# Editing a minibinder against UPF0235 protein GR183_08845

The starting design is a 69-residue minibinder that rests a strand and two helices against UPF0235 protein GR183_08845 from Stappia sediminis. The target sequence used may be just one domain of that protein.

Target: MVVTISSACPWQETGDGLRLFLRVTPKAAKDGIDGIKTLDDGRKVVLVRVRAIPDKGAANKAVCTVVAKALGVAKSSVALESGSTSRFKTLRIDGDAQQIAASLTALAGSC

Starting design: HNQNFLDPAGYIFTRRDMRLVLRWYLKDVGLRPEAALREFREDYAPFAEAFGEERFEALARQVIAEILQ

Predicted complex (target, then binder):
Amino acid sequence: MVVTISSACPWQETGDGLRLFLRVTPKAAKDGIDGIKTLDDGRKVVLVRVRAIPDKGAANKAVCTVVAKALGVAKSSVALESGSTSRFKTLRIDGDAQQIAASLTALAGSC
Amino acid sequence: HNQNFLDPAGYIFTRRDMRLVLRWYLKDVGLRPEAALREFREDYAPFAEAFGEERFEALARQVIAEILQ
Repeated sequence: MVVTISSACPWQETGDGLRLFLRVTPKAAKDGIDGIKTLDDGRKVVLVRVRAIPDKGAANKAVCTVVAKALGVAKSSVALESGSTSRFKTLRIDGDAQQIAASLTALAGSC
Repeated sequence: HNQNFLDPAGYIFTRRDMRLVLRWYLKDVGLRPEAALREFREDYAPFAEAFGEERFEALARQVIAEILQ
């Protein structure tokens, strides 16, 4: 018997909050969270659109702002952990991990 | 020179915007030209559908060539 489904959510709960895995589309018509995409290797990401241009700090700042606004959390609780020059980014979100995960499920869908 | 693309919400996506995004794919993300075009088509499909997919793609190829010149 083979259990091969790698259906892990595009986030990981931590003791202090949650680590969120994203793919970012810059210079979009509207800011927003578009759902969950499964990558070719089976990993999942949350799709995020930002109106900001893909200029060094602008898109990264916009991503944190869009996510914080969508989750209803303080902007200061959302930080870029990795992927500053990549369309694949990891955010750290401080707070109640279970509450944040429930919000993400409502916004982006079930894993 | 000021070609504009609209989505259903009336947002204007210009040739200059296209250049900024494609330059980012090619120079910062490091995609090869054909991969950049494929990802661009996927990410900006609503603009391509509104403008005409073949026409939008042809313009994108032209902009890629200009960036790499």

The binder's strand lies along the target's Lys27 loop, its first helix sets Trp24 against target Pro26, Pro54 and Arg87, and its second helix offers acidic side chains to target Arg23, Lys37 and Arg87. All structures and outcomes here are computed predictions, with nothing measured in a laboratory. Each trial edits the best binder so far, called the parent sequence, and is compared with it.

## Trial 1: glutamate 42 to lysine, tyrosine 44 to lysine

In the second helix, Glu42 forms a salt bridge with target Lys37, while Tyr44 lies against target Thr25 and hydrogen-bonds to the Pro26 backbone. What happens when both become lysine?

The variant ranks lower and has no reliable placement on the target. Added positive charge probably suits this basic surface poorly, and Tyr44's ring is lost too.

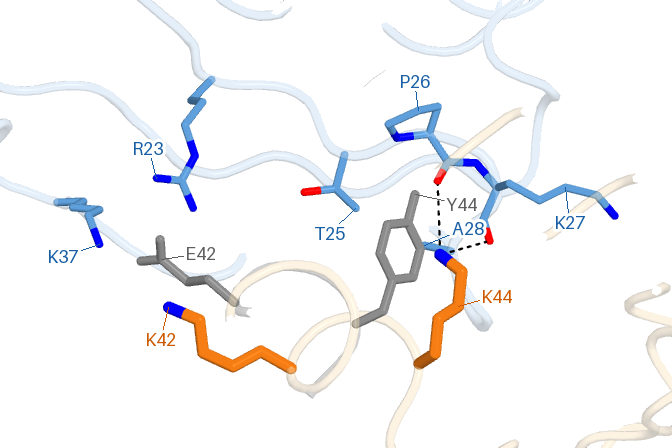
Lysines at binder positions 42 and 44 near target Thr25, Pro26 and Lys37, with old side chains gray, new ones orange and target residues blue. The close-ups each come from a single predicted structure, whose polar contacts are dashed; a bond that most other predictions lack is treated as absent in the text.

## Trial 2: leucine 20 to glutamine, glutamate 39 to leucine, glutamate 42 to proline

Leu20, in the first helix, grazes target Ile53 and Pro54. Glu39 and Glu42, in the second, pair with target Arg87 and Lys37. How do these replacements fare?

They bring a predicted loss, and the binder's position becomes uncertain. Neither leucine nor proline can form a salt bridge, and proline may also distort the helix.

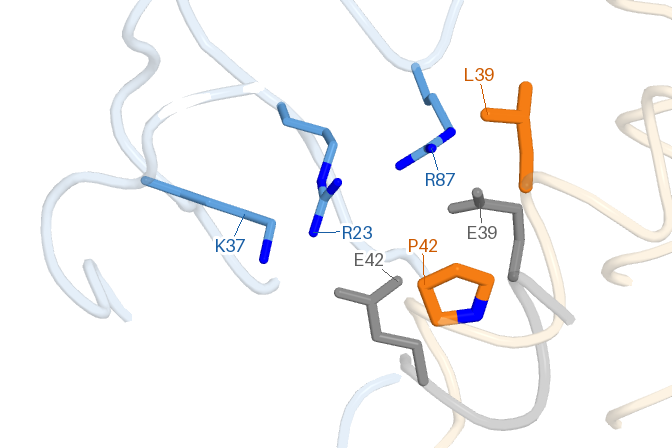
Glutamate 39 to leucine and glutamate 42 to proline, near target Arg23, Lys37 and Arg87.

## Trial 3: tyrosine 25 to valine, glutamate 39 to aspartate, aspartate 43 to serine

Tyr25, in the first helix, only brushes target Arg87. Glu39 pairs with that arginine, while Asp43 pairs with target Arg23 and Arg87 and rests on Thr25. What do smaller side chains do?

This design ranks far higher and becomes the parent sequence. Val25 packs against target Arg87, Asp39 keeps the salt bridge, and Ser43 makes only faint contact. Binder Glu42 loses its salt bridge, but Arg16 reaches target Asp55, Leu20 meets Pro54 and Tyr11 meets Lys27. The trimmed surface may seat better, though no edit can be credited alone.

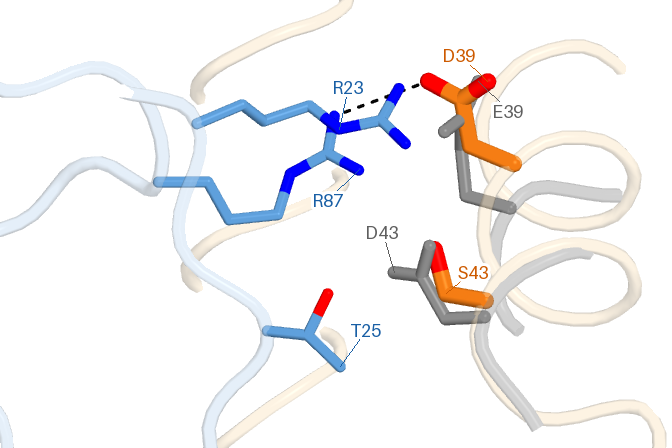
Aspartate 43 to serine and glutamate 39 to aspartate, near target Arg23, Thr25 and Arg87.

## Trial 4: aspartate 17 to arginine, tryptophan 24 to asparagine, aspartate 28 to arginine

Along the first helix, Asp17 pairs with target Lys27, and Trp24 nestles among target Pro26, Pro54, Lys89 and the Thr85 to Arg87 loop. Asp28 hydrogen-bonds to that loop and pairs with Arg87. How does the target receive these edits?

They are predicted to be severely damaging, leaving no dependable binding arrangement. Arginines in place of the acids probably repel their basic partners, and asparagine cannot fill tryptophan's space.

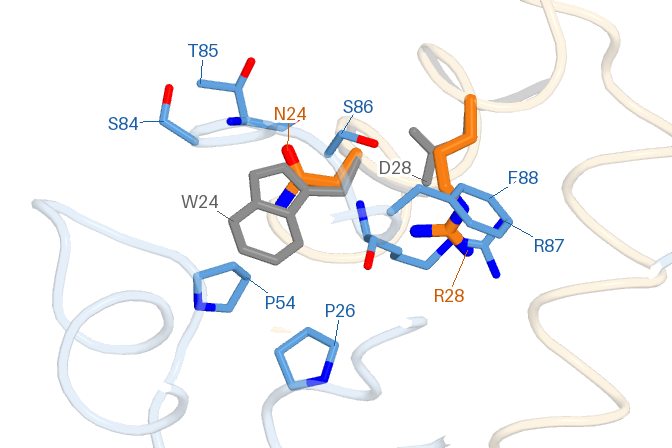
Tryptophan 24 to asparagine and aspartate 28 to arginine, overlaid on the parent's pose near target Pro26, Pro54, Ser86 and Arg87.

## Trial 5: tyrosine 11 to glutamine, leucine 20 to isoleucine

Tyr11, on the strand, leans on target Lys27 and Arg51, and Leu20 covers target Pro54 and Asp55. What follows from a polar replacement and an isomer?

A large predicted loss follows. Yet both positions keep their partners, Gln11 adds hydrogen bonds to target Arg51, and binder Phe47 gains packing. The contacts do not explain this result.

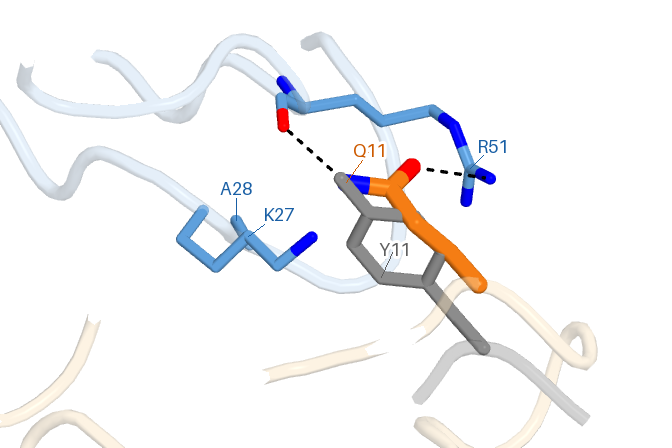
Tyrosine 11 to glutamine, near target Lys27, Ala28 and Arg51.

## Trial 6: arginine 16 to alanine, aspartate 39 to asparagine, phenylalanine 47 to tryptophan

Arg16, in the first helix, pairs with target Asp55. In the second, Asp39 pairs with target Arg87 and Phe47 skims Lys27. Where does this combination rank?

It falls far lower, and the binder cannot be placed with confidence. Losing the charges behind both salt bridges is a plausible cause, though the bulkier ring may contribute.

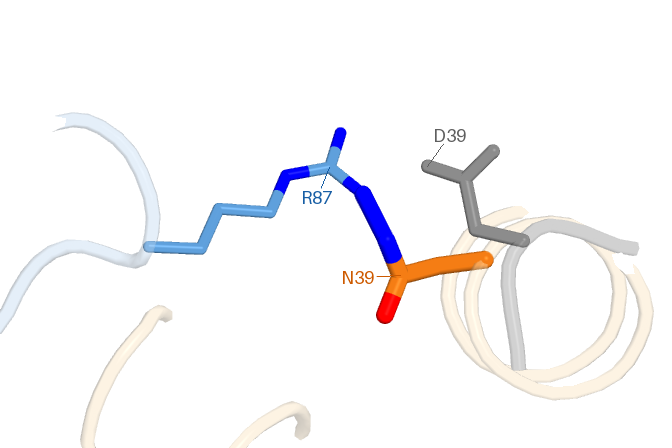
Aspartate 39 to asparagine, beside target Arg87.

## Trial 7: phenylalanine 13 to serine, valine 25 to tyrosine

Phe13, on the strand, rests against target Lys27, and Val25 against target Arg87. What comes of removing one ring and restoring another?

The pair is predicted to diminish binding sharply, with no convincing docked arrangement. Serine offers little cover for the lysine's hydrocarbon stem, and tyrosine may fit beside the arginine less well than valine.

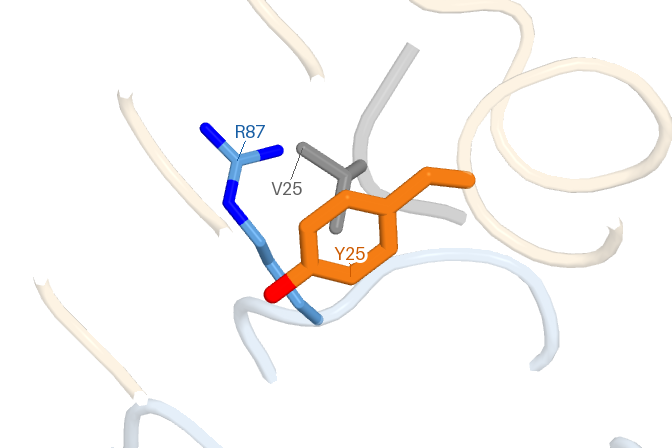
Valine 25 to tyrosine, beside target Arg87.

## Trial 8: valine 29 to asparagine, phenylalanine 47 to arginine

Val29, in the first helix, lightly touches target Arg87, and Phe47 is just as marginal at target Lys27. What is the effect of making both polar?

The edits are predicted to be advantageous and enter the parent sequence. Asn29 stays peripheral, while Arg47 hydrogen-bonds to the backbone of target Lys27. Polar groups may suit these edge positions better than hydrophobic ones that do little packing.

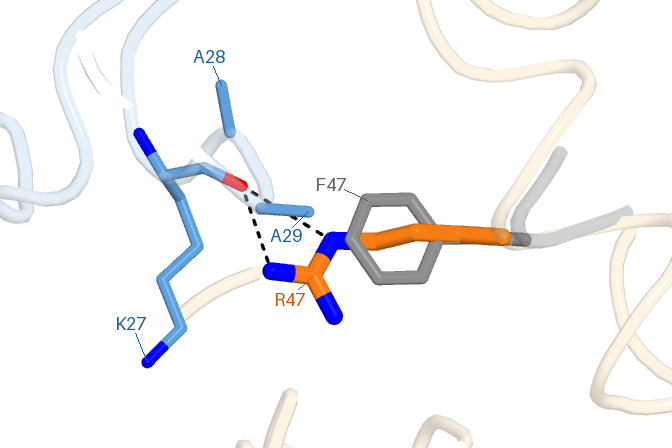
Phenylalanine 47 to arginine, near target Lys27, Ala28 and Ala29.

## Trial 9: tyrosine 11 to tryptophan, phenylalanine 13 to methionine

Tyr11 now just grazes target Lys27 and Ala28, while Phe13 still lies on Lys27. How does the strand respond to different bulky residues?

Both edits are predicted to be tolerated, with about the same rank, so the parent sequence stays. Trp11 meets target Ala29, Met13 covers Lys27, and binder Val21 reaches target Pro26. One hydrophobic surface apparently substitutes for another.

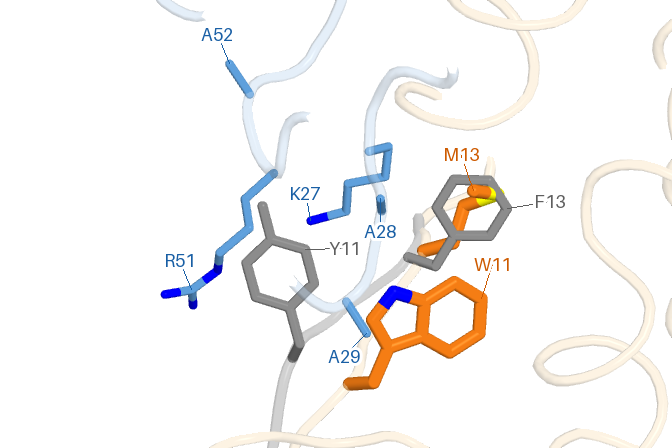
Tyrosine 11 to tryptophan and phenylalanine 13 to methionine, near target Lys27, Ala29 and Arg51.

## Trial 10: lysine 27 to arginine, aspartate 39 to glutamate

The binder's own Lys27, in the first helix, hydrogen-bonds to target Thr85, and Asp39 pairs with target Arg87. What if both lengthen but keep their charges?

The design ranks lower. Arg27 has no lasting contact, while Glu39 pairs with target Arg23 as well as Arg87. Binder Trp24 and Asn29 gain hydrogen bonds to the target's Thr85 loop, but Arg16 and Leu20 lose their contacts around Asp55. The binder may be shifting away from that side.

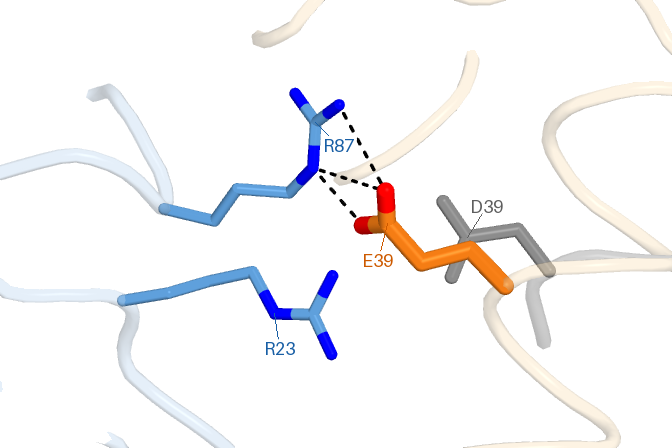
Aspartate 39 to glutamate, near target Arg23 and Arg87.

## Trial 11: aspartate 17 to glutamate, tryptophan 24 to tyrosine

Asp17 pairs with target Lys27, and Trp24 spans target Pro26, Pro54, Ala59, Lys89 and the Thr85 loop. How do close chemical relatives compare?

The result is a predicted loss. Glu17 keeps the salt bridge and adds target Ile53, but Tyr24 no longer reaches Pro26, Ala59 or Lys89. The smaller ring probably underfills the site.

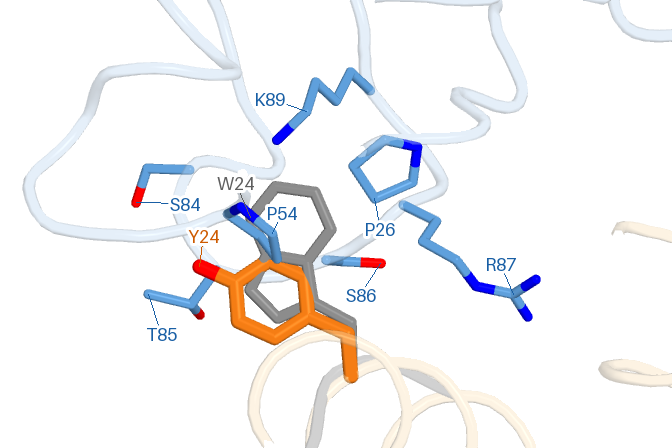
Tryptophan 24 to tyrosine, among target Pro26, Pro54, Arg87 and Lys89.

## Trial 12: tryptophan 24 to threonine, tyrosine 44 to threonine

Trp24 sits between target Pro54 and the Thr85 loop, and Tyr44 engages target Thr25 and Pro26. What does threonine do in both places?

The variant ranks much lower. Thr24 retains only target Pro54, Thr44 loses steady contact, and binder Arg16 parts from target Asp55. New salt bridges from binder Glu42 to target Arg23 and Lys37 apparently cannot replace the aromatic packing.

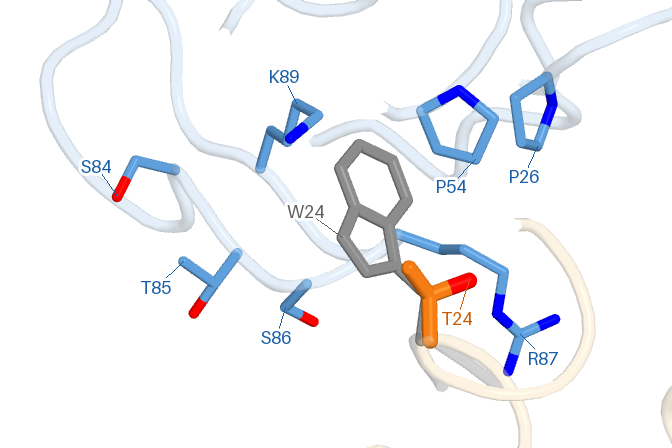
Tryptophan 24 to threonine, among target Pro26, Pro54, Arg87 and Lys89.

## Trial 13: phenylalanine 13 to tryptophan, proline 46 to aspartate

Phe13 lies against target Lys27, whereas Pro46, in the second helix, has no regular partner. What do a larger ring and an acid bring?

Together they are predicted to boost binding, and both join the parent sequence. Trp13 keeps the packing and hydrogen-bonds to the target Lys27 backbone, as binder Arg47 stops doing so. Asp46 skims target Ala29. Tryptophan's ability to both pack and donate a hydrogen bond may help, as may removing a helical proline.

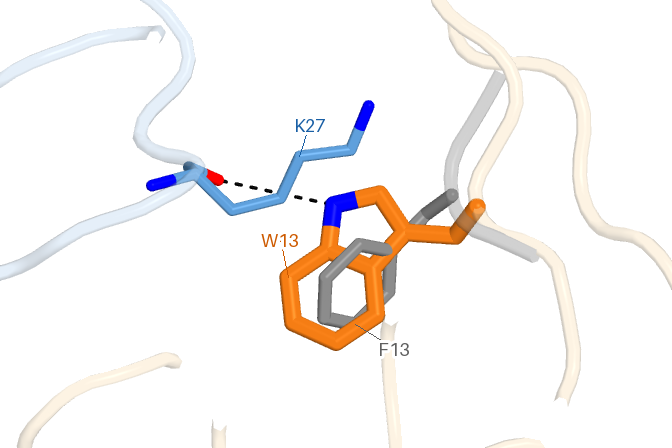
Phenylalanine 13 to tryptophan, beside target Lys27.

## Trial 14: tyrosine 11 to tryptophan, tyrosine 44 to alanine

Tyr11 now rests on target Arg51, and Tyr44 holds target Thr25 and the Pro26 backbone. What happens when one grows and the other shrinks?

The edits are predicted to be damaging. Trp11 moves onto target Lys27, Ala28 and Ala29, and binder Arg47 regains its hydrogen bond, but Ala44 makes no steady contact. Since Trp11 appears in a tolerated pair in trial 9, alanine is the likelier cause.

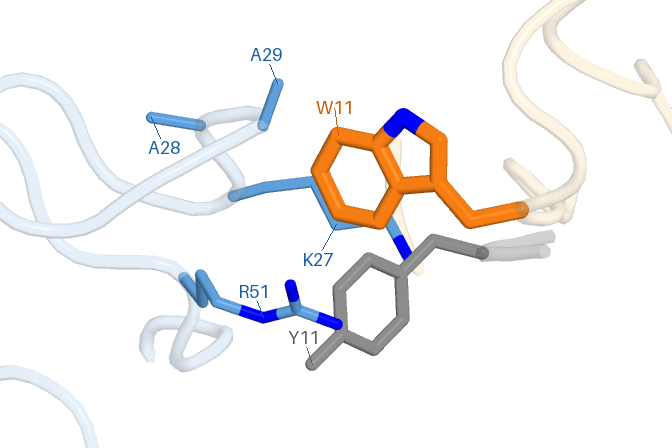
Tyrosine 11 to tryptophan, near target Lys27, Ala28, Ala29 and Arg51.

## Trial 15: lysine 27 to arginine, glutamate 42 to proline, tyrosine 44 to phenylalanine

Binder Lys27 hydrogen-bonds to target Thr85, Glu42 again pairs with target Lys37, and Tyr44 bonds to the target Pro26 backbone. How does this trio rank?

It ranks far lower. Arg27 keeps its bond, but Pro42 loses the salt bridge, and Phe44 packs against target Thr25 without a hydrogen bond. The missing hydroxyl and a proline-strained helix are both plausible causes.

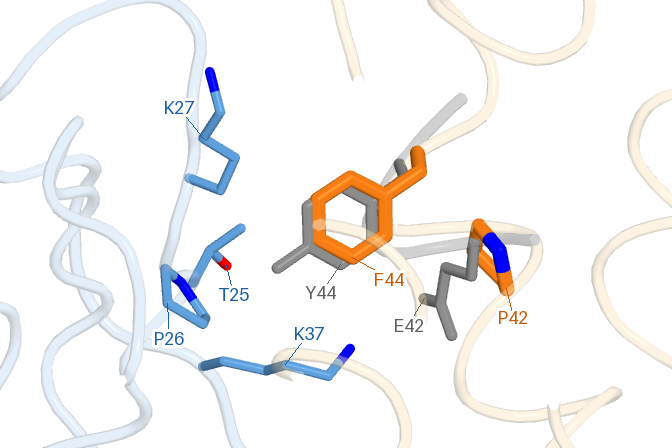
Tyrosine 44 to phenylalanine and glutamate 42 to proline, near target Thr25, Pro26 and Lys37.

## Trial 16: isoleucine 12 to phenylalanine, glutamate 42 to leucine

Ile12, on the strand, uses its backbone to hydrogen-bond to target Lys27, and Glu42 pairs with target Lys37. What do these hydrophobic replacements change?

The rank is essentially unchanged, and the parent sequence stays. Phe12 keeps the backbone bond, which needs no particular side chain. Leu42 has no steady contact, suggesting that its predecessor's salt bridge is dispensable.

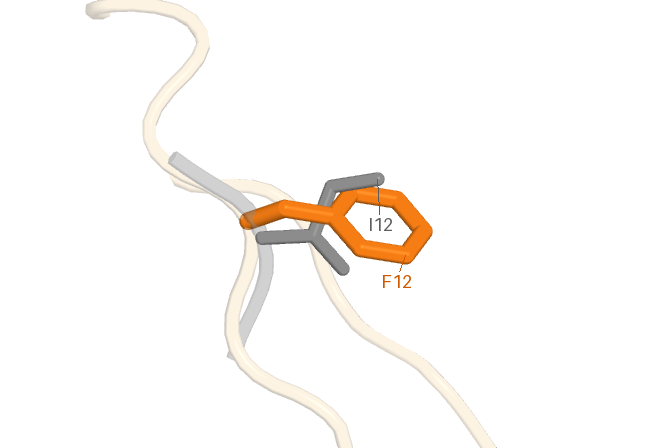
Isoleucine 12 to phenylalanine, with no target residue near enough to draw.

## Trial 17: leucine 20 to isoleucine, lysine 27 to histidine, arginine 47 to phenylalanine

Leu20 covers target Pro54 and Asp55, binder Lys27 bonds to target Thr85, and Arg47 brushes target Ala29. What is the combined effect?

The predicted loss is large. Ile20 keeps only target Pro54, His27 bonds to the Thr85 backbone, and Phe47 has no stable partner. Ile20 also features in trial 5's loss, so its branching may suit this helix position poorly, though it is never tested alone.

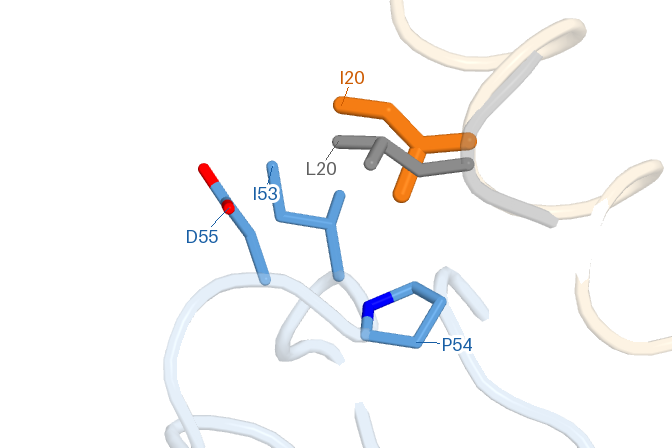
Leucine 20 to isoleucine, near target Ile53, Pro54 and Asp55.

## Trial 18: aspartate 39 to glutamate, tyrosine 44 to tryptophan

Asp39 pairs with target Arg87, and Tyr44 engages target Thr25 and Pro26. What does enlarging both do?

It is predicted to diminish binding greatly. Both positions keep their interactions and add packing, but binder Arg16 loses target Asp55, and Trp24 stops packing against target Ala59 and Thr85, although it gains a bond to the Thr85 backbone. The Arg16 bridge also breaks in trial 10, hinting that Glu39 displaces the binder.

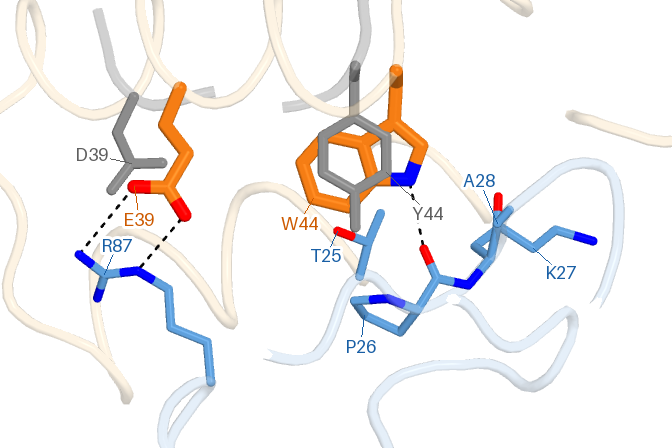
Tyrosine 44 to tryptophan and aspartate 39 to glutamate, near target Thr25, Pro26 and Arg87.

## What this target wants from a binder

The best design overall comes from trial 13 and carries the edits of trials 3, 8 and 13. It ranks far higher than the start, and its interface is confidently predicted.

Final design: HNQNFLDPAGYIWTRRDMRLVLRWVLKDNGLRPEAALRDFRESYADRAEAFGEERFEALARQVIAEILQ

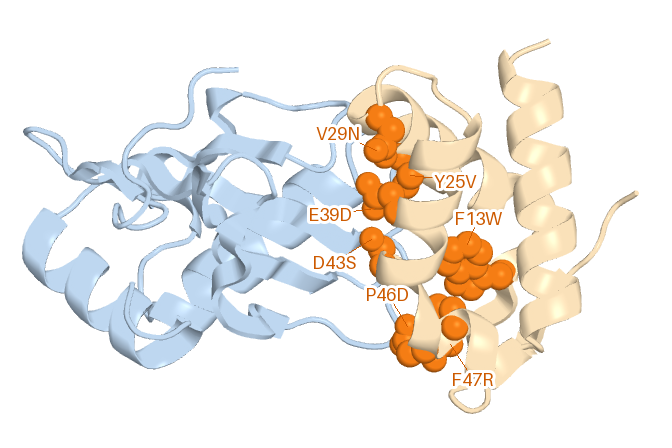
The whole final complex, with the target pale blue, the binder pale orange and side chains that differ from the start as orange spheres.

The predictions favor a first helix centered on Trp24, whose broad ring fills the space between the target's Pro26, Pro54 and Thr85 loops. Beside it, they favor Leu20 against target Pro54 and a compact Val25 against target Arg87. Binder position 13 suits a large hydrophobic side chain over target Lys27, with tryptophan adding a backbone hydrogen bond. Position 44 suits tyrosine, which combines packing with a bond to the target Pro26 backbone.

The favored polar pattern places binder Asp17 at target Lys27, Asp28 and Asp39 at target Arg87, Arg16 at target Asp55, and binder Lys27 at target Thr85. Binder positions 12 and 42 appear more forgiving, and edge positions 29 and 47 accept polar residues.

Since edits always come in groups, individual preferences remain inferences. The predictions argue against shrinking Trp24, replacing Tyr44, lengthening Asp39, or using isoleucine at 20 or proline at 42. They also disfavor turning acids that face the target's basic side chains into bases, and gaining local contacts at the expense of those around target Pro54 and Asp55.